# Substitutions in a minibinder against a bacterial response regulatory domain

The target was a bacterial response regulatory domain-containing protein.

Target sequence: MRILIVDDIFTNRYLLVELLKTLGHDYAQVENGREAIEALEKENFDLVLMDIEMPVMNGIETVHYIRNNFPAPANRIPIVALTAHNPELFFEDFRDSGFDKLLTKPYNLEKLSTIIDDLIPENKGS

Starting binder sequence: DPDREDLEELNKKIYERVAKKLIEYFKREIKKAEKEKDDREKRRKKVNMHNAELYELIGLVKGNDVDFKEFEKLIFEVEKELKKLLKR

Co-folded model of the target and the binder:
Amino acid sequence: MRILIVDDIFTNRYLLVELLKTLGHDYAQVENGREAIEALEKENFDLVLMDIEMPVMNGIETVHYIRNNFPAPANRIPIVALTAHNPELFFEDFRDSGFDKLLTKPYNLEKLSTIIDDLIPENKGS
Amino acid sequence: DPDREDLEELNKKIYERVAKKLIEYFKREIKKAEKEKDDREKRRKKVNMHNAELYELIGLVKGNDVDFKEFEKLIFEVEKELKKLLKR
Repeated sequence: MRILIVDDIFTNRYLLVELLKTLGHDYAQVENGREAIEALEKENFDLVLMDIEMPVMNGIETVHYIRNNFPAPANRIPIVALTAHNPELFFEDFRDSGFDKLLTKPYNLEKLSTIIDDLIPENKGS
Repeated sequence: DPDREDLEELNKKIYERVAKKLIEYFKREIKKAEKEKDDREKRRKKVNMHNAELYELIGLVKGNDVDFKEFEKLIFEVEKELKKLLKR
């Protein structure tokens, strides 16, 4: 699959790249929400991994833009929120934000594989 | 599909490889910031970004049983060099 990584922190992106490569997925990297929108306009992705707290355009703003401004089916692309914060602190905002799942640090192969399998229908119900 | 024990070991190897690479990345970025002569605010912004990146690396190493005393020493050296750059 082809996965878009959206995070302004190089070390986070580098880790996610190494994990995705190990799981056998392809990827692209961008550093903010505006770049994410541009990338999604230029090519198709199967999943977005998106940091919530970014400069220029944060993750919540970016998801809202995608859900409300992209045509179907691109406006329904699976989007995973990347956060260090307690999920309970984001619980109500998460439900209204348009994110599909939450991925908390520390990232690892099991967490990432589980989320991908849950969100990507080509592996479900095989 | 590897079993759960194989995944844990593979994660650990990935974290070790990532940590080694990121320490070399930080060393290069410190040298670049030392050469930034005339824009103190630009240097300060870069150093603050690298401090955030370093804290992510510390969390990775501590949170995932990557217990190399060598990493701890190298991370401490990077932290000290970043603090020196903020004073300048």

All structures were modeled, and every statement about binding is a prediction from those models, not a measurement.

## The two binder helices

The first variant, p.Val18Trp/p.Glu56Asp, replaced binder Val18, which lay against target Tyr14, Leu15 and Glu18, and Glu56, which contacted target Ile9 and Asn12 and formed a salt bridge with Lys105. It underperformed the starting design, the initial reference, in silico. Trp18 gained a hydrogen bond to the target Thr11 backbone but left Glu18. Asp56, probably too short to reach, held no stable contact.

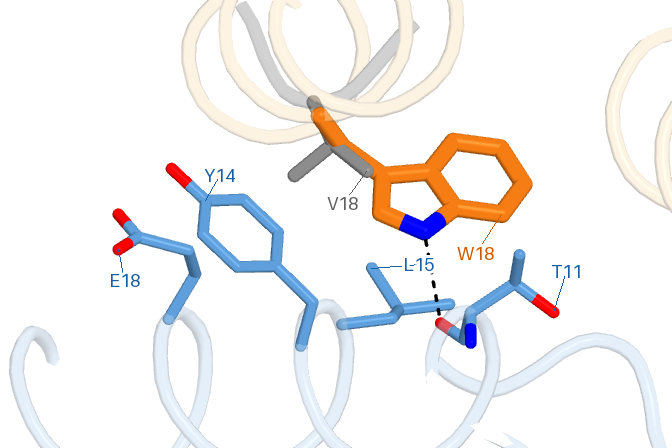
The p.Val18Trp site with target Thr11, Tyr14, Leu15 and Glu18 (old side chain gray, new orange, target blue). Throughout, dashed lines are the polar contacts of just the one model drawn; only those that persist from model to model count as bonds in the text.

In p.Tyr15Arg/p.Glu53Gln, the original Tyr15 touched target Leu15 and hydrogen-bonded to the Tyr107 backbone, while Glu53 rested on target Ile9. The pair was computed to be unfavorable. Arg15 kept the hydrogen bond, and the Gln53 backbone bonded to target Thr11, but both lost their nonpolar contacts, a possible cost.

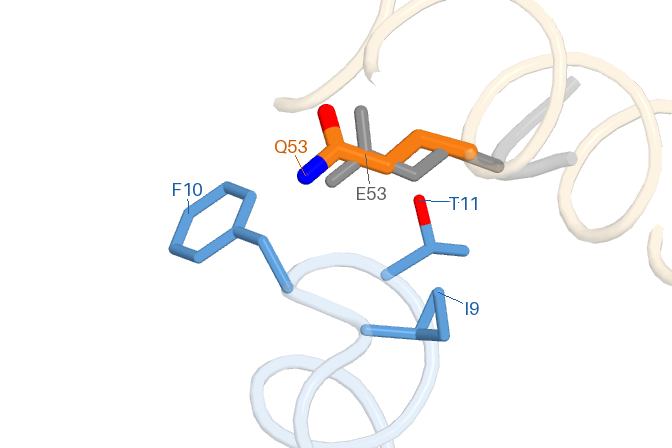
The p.Glu53Gln site with target Ile9, Phe10 and Thr11.

Variant p.Leu10Arg/p.Asn64Ser altered residues lying against target Leu109 and Pro106, respectively. Its computed performance was essentially unchanged, and it was not adopted. Arg10 hydrogen-bonded to the target Thr22 backbone, perhaps offsetting the loss of both original contacts.

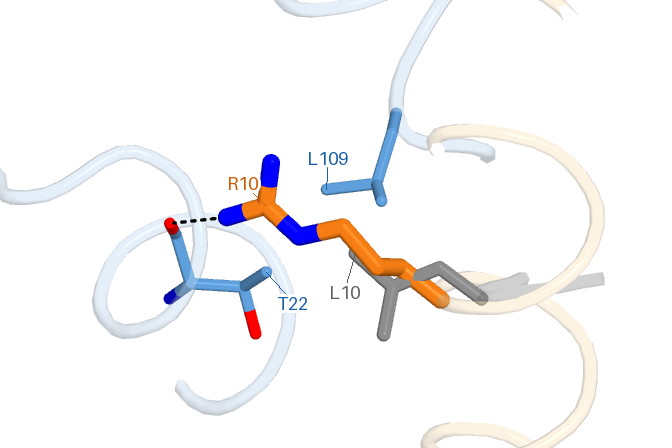
The p.Leu10Arg site with target Thr22 and Leu109.

Before p.Leu7Val/p.Glu53Val/p.Leu60Met, binder Leu7 met target Leu109, Glu53 met Ile9, and Leu60 grazed Leu15. This variant underperformed in silico. Val7 touched target Leu109 and Glu110, but Val53 disengaged and Met60 only brushed target Thr11. Binder Glu56 and Asn64 also lost contacts, suggesting that helix 2 sat less snugly.

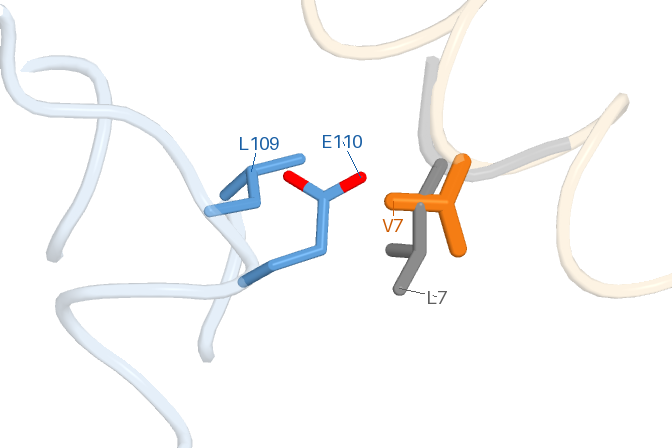
The p.Leu7Val site with target Leu109 and Glu110.

The substitutions p.Leu10Met/p.Glu53Ile replaced side chains touching target Leu109 and Ile9, respectively, and were computed to be unfavorable. Met10 preserved its contact, whereas Ile53 had no stable partner and binder Glu56 lost its salt bridge. A branched nonpolar residue at 53 again appeared a poor fit.

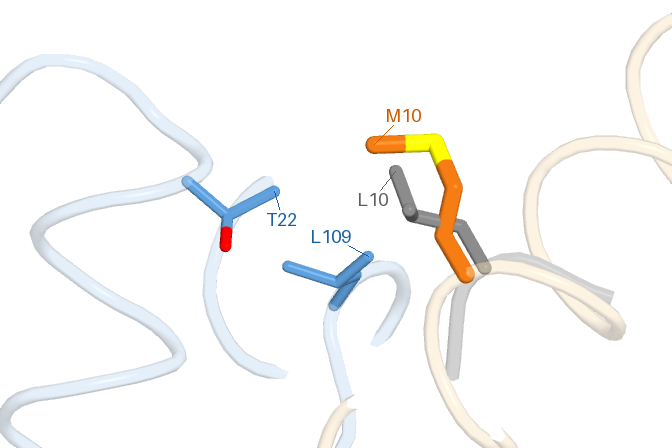
The p.Leu10Met site with target Thr22 and Leu109.

Variant p.Asn11Trp/p.Gly63Met changed Asn11, which nestled against target Asn108 and Leu109 and hydrogen-bonded to the Leu109 backbone, and Gly63, which skimmed target Pro106. It was computed to be strongly unfavorable. The binder could not be placed reliably, so the new contacts were unknown; either larger side chain may have crowded the interface.

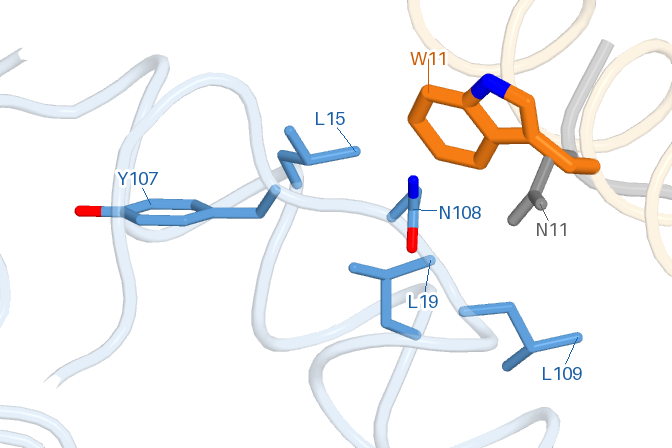
The p.Asn11Trp site with target Leu15, Leu19, Tyr107, Asn108 and Leu109.

## The target helix bearing Tyr14 and Leu19

In p.Lys21Arg/p.Leu60Ile, the outgoing Lys21 lay on target Tyr14, and Leu60 made only glancing contact with target Leu15. The variant outperformed the reference in silico and replaced it. Arg21 stayed on Tyr14, while Ile60 settled against Leu15. Closer nonpolar packing was a plausible cause, although the substitutions were not tested separately.

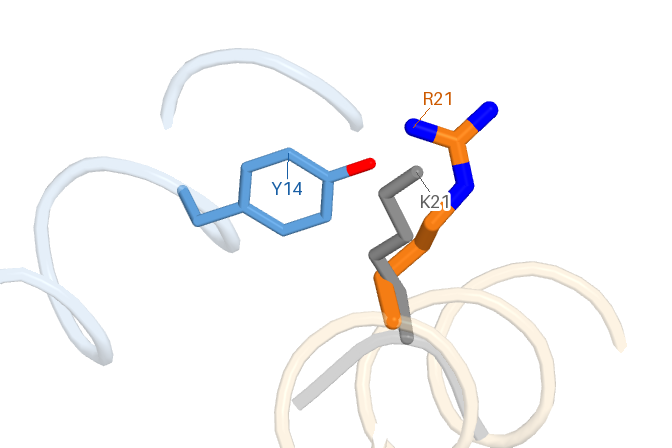
The p.Lys21Arg site with target Tyr14.

Variant p.Ile14Glu/p.Asn64Phe replaced Ile14, seated among target Leu19, Thr22 and Leu109, and Asn64, now only just in reach of target Pro106. It underperformed by a wide margin in silico, and no dependable binding geometry emerged. Burying a carboxylate among leucines is costly and was the likelier cause, though the bulky Phe64 may have contributed.

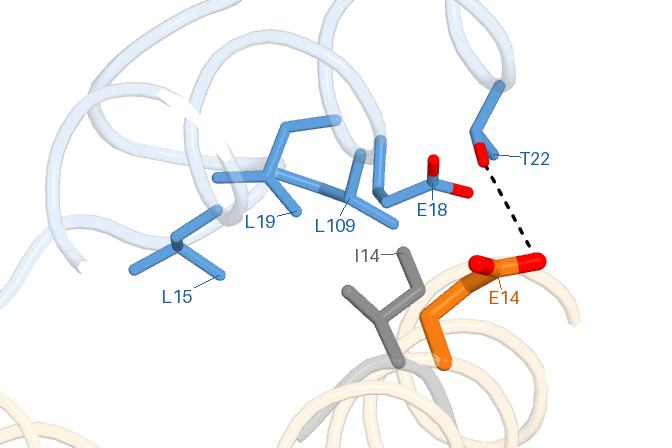
The p.Ile14Glu site with target Leu15, Glu18, Leu19, Thr22 and Leu109.

## Target Leu109 and the Ile9–Thr11 segment

The pair p.Leu7Tyr/p.Arg43His changed Leu7, which touched target Leu109, and Arg43, which had no stable target partner. The result was computed to be unfavorable. Tyr7 spread across target Leu23, Leu109, Glu110 and Ser113, and His43 remained unengaged, so the contacts did not explain the decline.

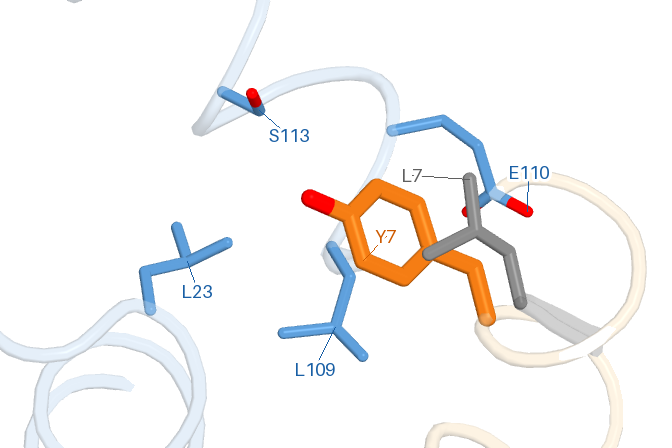
The p.Leu7Tyr site with target Leu23, Leu109, Glu110 and Ser113.

Variant p.Leu7Tyr/p.Glu29Gln/p.Glu53Asp again replaced the leucine on target Leu109, along with the noncontacting Glu29 and with Glu53. In this reference, Glu53 touched target Ile9 and Phe10 and bonded through its own backbone to Thr11. The combination underperformed in silico. Tyr7 made the same broad contacts, and Gln29 made no stable ones. Asp53 hydrogen-bonded to target Phe10 and Thr11 but lost Ile9, possibly because it was shorter.

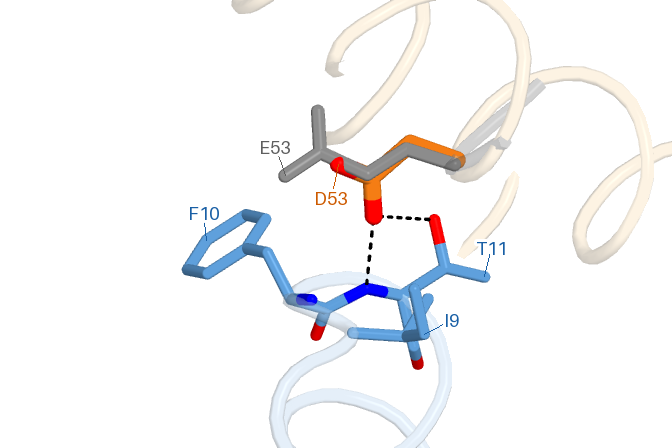
The p.Glu53Asp site with target Ile9, Phe10 and Thr11.

In p.Arg43His/p.Glu53Asp, the noncontacting Arg43 was exchanged together with Glu53, the partner of target Ile9, Phe10 and Thr11. This pairing was computed to be unfavorable. His43 stayed out of contact, and Asp53 engaged only Thr11. Reduced reach at 53 was a reasonable explanation, but an indirect effect of His43 could not be excluded.

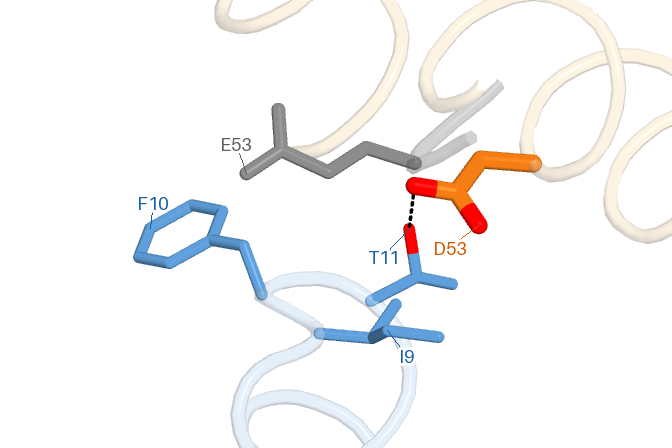
The p.Glu53Asp site, in the variant carrying p.Arg43His, with target Ile9, Phe10 and Thr11.

## The binder's N-terminal region

Variant p.Glu5Lys/p.Asn11Thr/p.His50Tyr changed two residues without stable target contacts, plus Asn11, which adjoined target Asn108 and Leu109. It was computed to be favorable and became the reference. Thr11 packed less against Leu109 but kept the Asn108 contact and the hydrogen bond to the Leu109 backbone; Lys5 and Tyr50 remained unengaged. Elsewhere, binder Leu22 regained target Tyr14 and Glu53 bonded to the target Phe10 backbone. The binder may have seated better overall, though no single substitution could be credited.

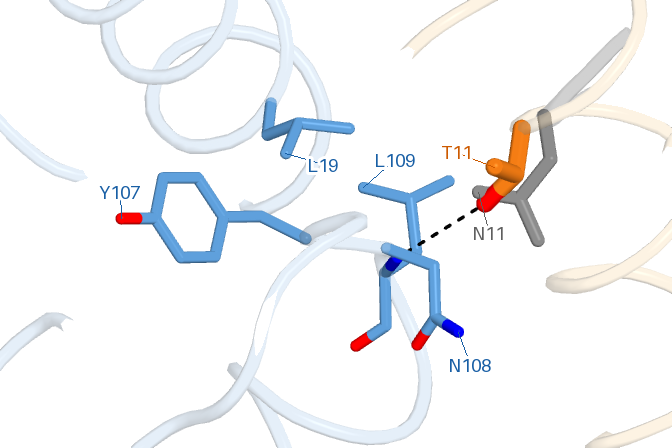
The p.Asn11Thr site with target Leu19, Tyr107, Asn108 and Leu109.

With p.Leu7Tyr/p.Tyr15Val, the binder gave up the leucine on target Leu109 and the tyrosine that contacted target Leu15 and the Tyr107 backbone. The variant outperformed the reference in silico and was carried forward. Tyr7 covered target Leu23, Leu109 and Glu110, Val15 only skimmed Leu15, and binder Arg4 moved its salt bridge from target Glu110 to Asp117. Since Tyr7 had also appeared in unfavorable variants, any benefit from it probably depended on the accompanying changes.

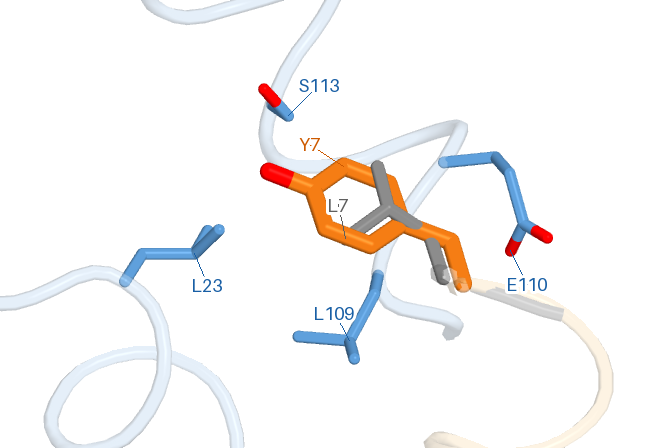
The p.Leu7Tyr site with target Leu23, Leu109, Glu110 and Ser113.

Variant p.Arg4Glu/p.Leu10Phe/p.Asn64Leu replaced Arg4, which hydrogen-bonded to target Ser113 and Thr114 and paired with Asp117. It also replaced Leu10, on target Thr22 and Leu109, and Asn64, on Pro106. The set was computed to be unfavorable. Glu4 lost those bonds and lay near the like-charged target Glu110, Phe10 scarcely reached Leu109, and Leu64 retained Pro106. Charge repulsion and looser packing may both have contributed.

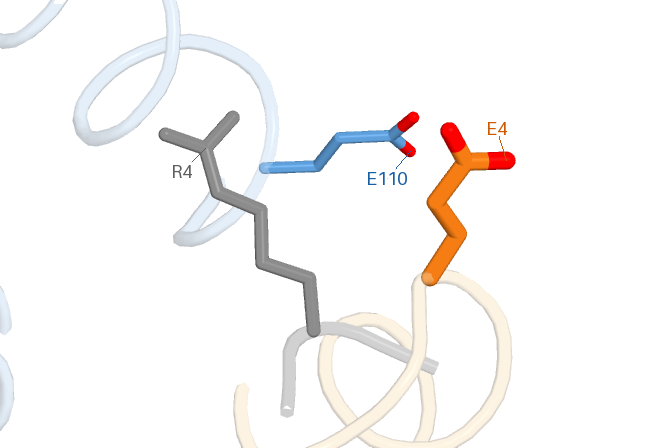
The p.Arg4Glu site with target Glu110, the old binder superimposed on the new pose.

## Helix 2 and the central salt bridges

Before p.Glu56Leu/p.Ile60Arg, binder Glu56 contacted target Ile9, Thr11 and Asn12 and paired with Lys105, while Ile60 lay against target Leu15. The variant underperformed severely in silico. The binder shifted, and neither new residue held a stable contact. Leucine could not form the salt bridge, and arginine was probably ill-suited to the nonpolar site.

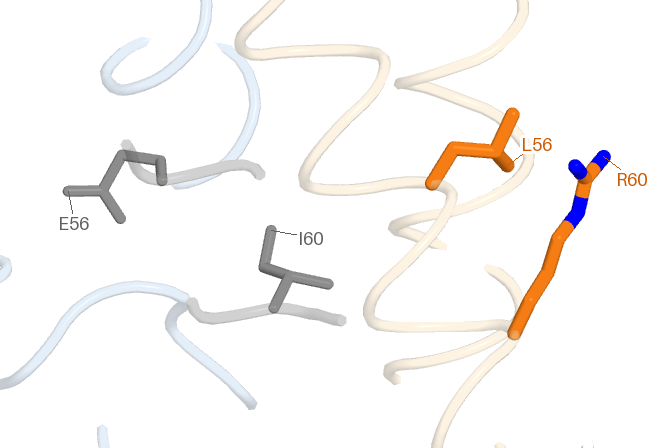
The p.Glu56Leu/p.Ile60Arg sites, with the old binder superimposed on the new pose and no target residue near enough to draw.

Variant p.Arg17Gln/p.Glu53Ile replaced Arg17, which formed a salt bridge with target Glu18, and Glu53, which lay along target Ile9 and hydrogen-bonded to Phe10 and Thr11. It was computed to be strongly unfavorable. Both new residues disengaged, and binder Glu56, Leu57 and Asn64 lost contacts too. Removing a polar anchor from each helix likely loosened the interface.

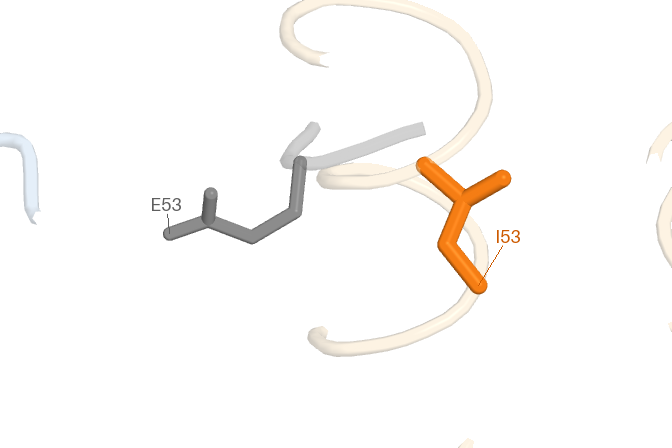
The p.Glu53Ile site, with the old binder superimposed on the new pose and no target residue near enough to draw.

## What the predictions favored

The best design carried p.Glu5Lys/p.Leu7Tyr/p.Asn11Thr/p.Tyr15Val/p.Lys21Arg/p.His50Tyr/p.Leu60Ile. It far outperformed the starting design in silico, and its interface was modeled with confidence.

Final binder sequence: DPDRKDYEELTKKIVERVAKRLIEYFKREIKKAEKEKDDREKRRKKVNMYNAELYELIGIVKGNDVDFKEFEKLIFEVEKELKKLLKR

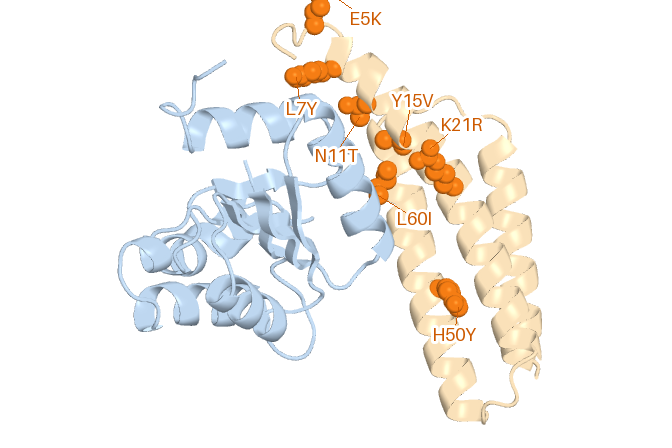
The final complex, with the target pale blue, the binder pale orange and side chains differing from the start as orange spheres.

The predictions favored a largely nonpolar face on binder helix 1. Tyr7, Leu10 and Ile14 surrounded target Leu109, while Val18, Leu22 and Tyr25 covered target Tyr14 and Phe10. Position 11 suited a small polar residue able to bond to the target Leu109 backbone, and isoleucine at 60 fitted against target Leu15.

Around this core, the models favored complementary charges: binder Arg4 for target Asp117, Arg17 for Glu18, and Glu56 for Lys105. Glutamate was also preferred at binder position 53, where it combined reach to target Ile9 with hydrogen bonds to Phe10 and Thr11. Every variant that replaced it underperformed in silico.

Because substitutions were always combined, individual effects remained inferences. The predictions nevertheless argued against charge at binder positions 14 and 60, an acid at 4, added bulk at 11 and 63 together, and shorter or nonpolar replacements for the glutamates at 53 and 56.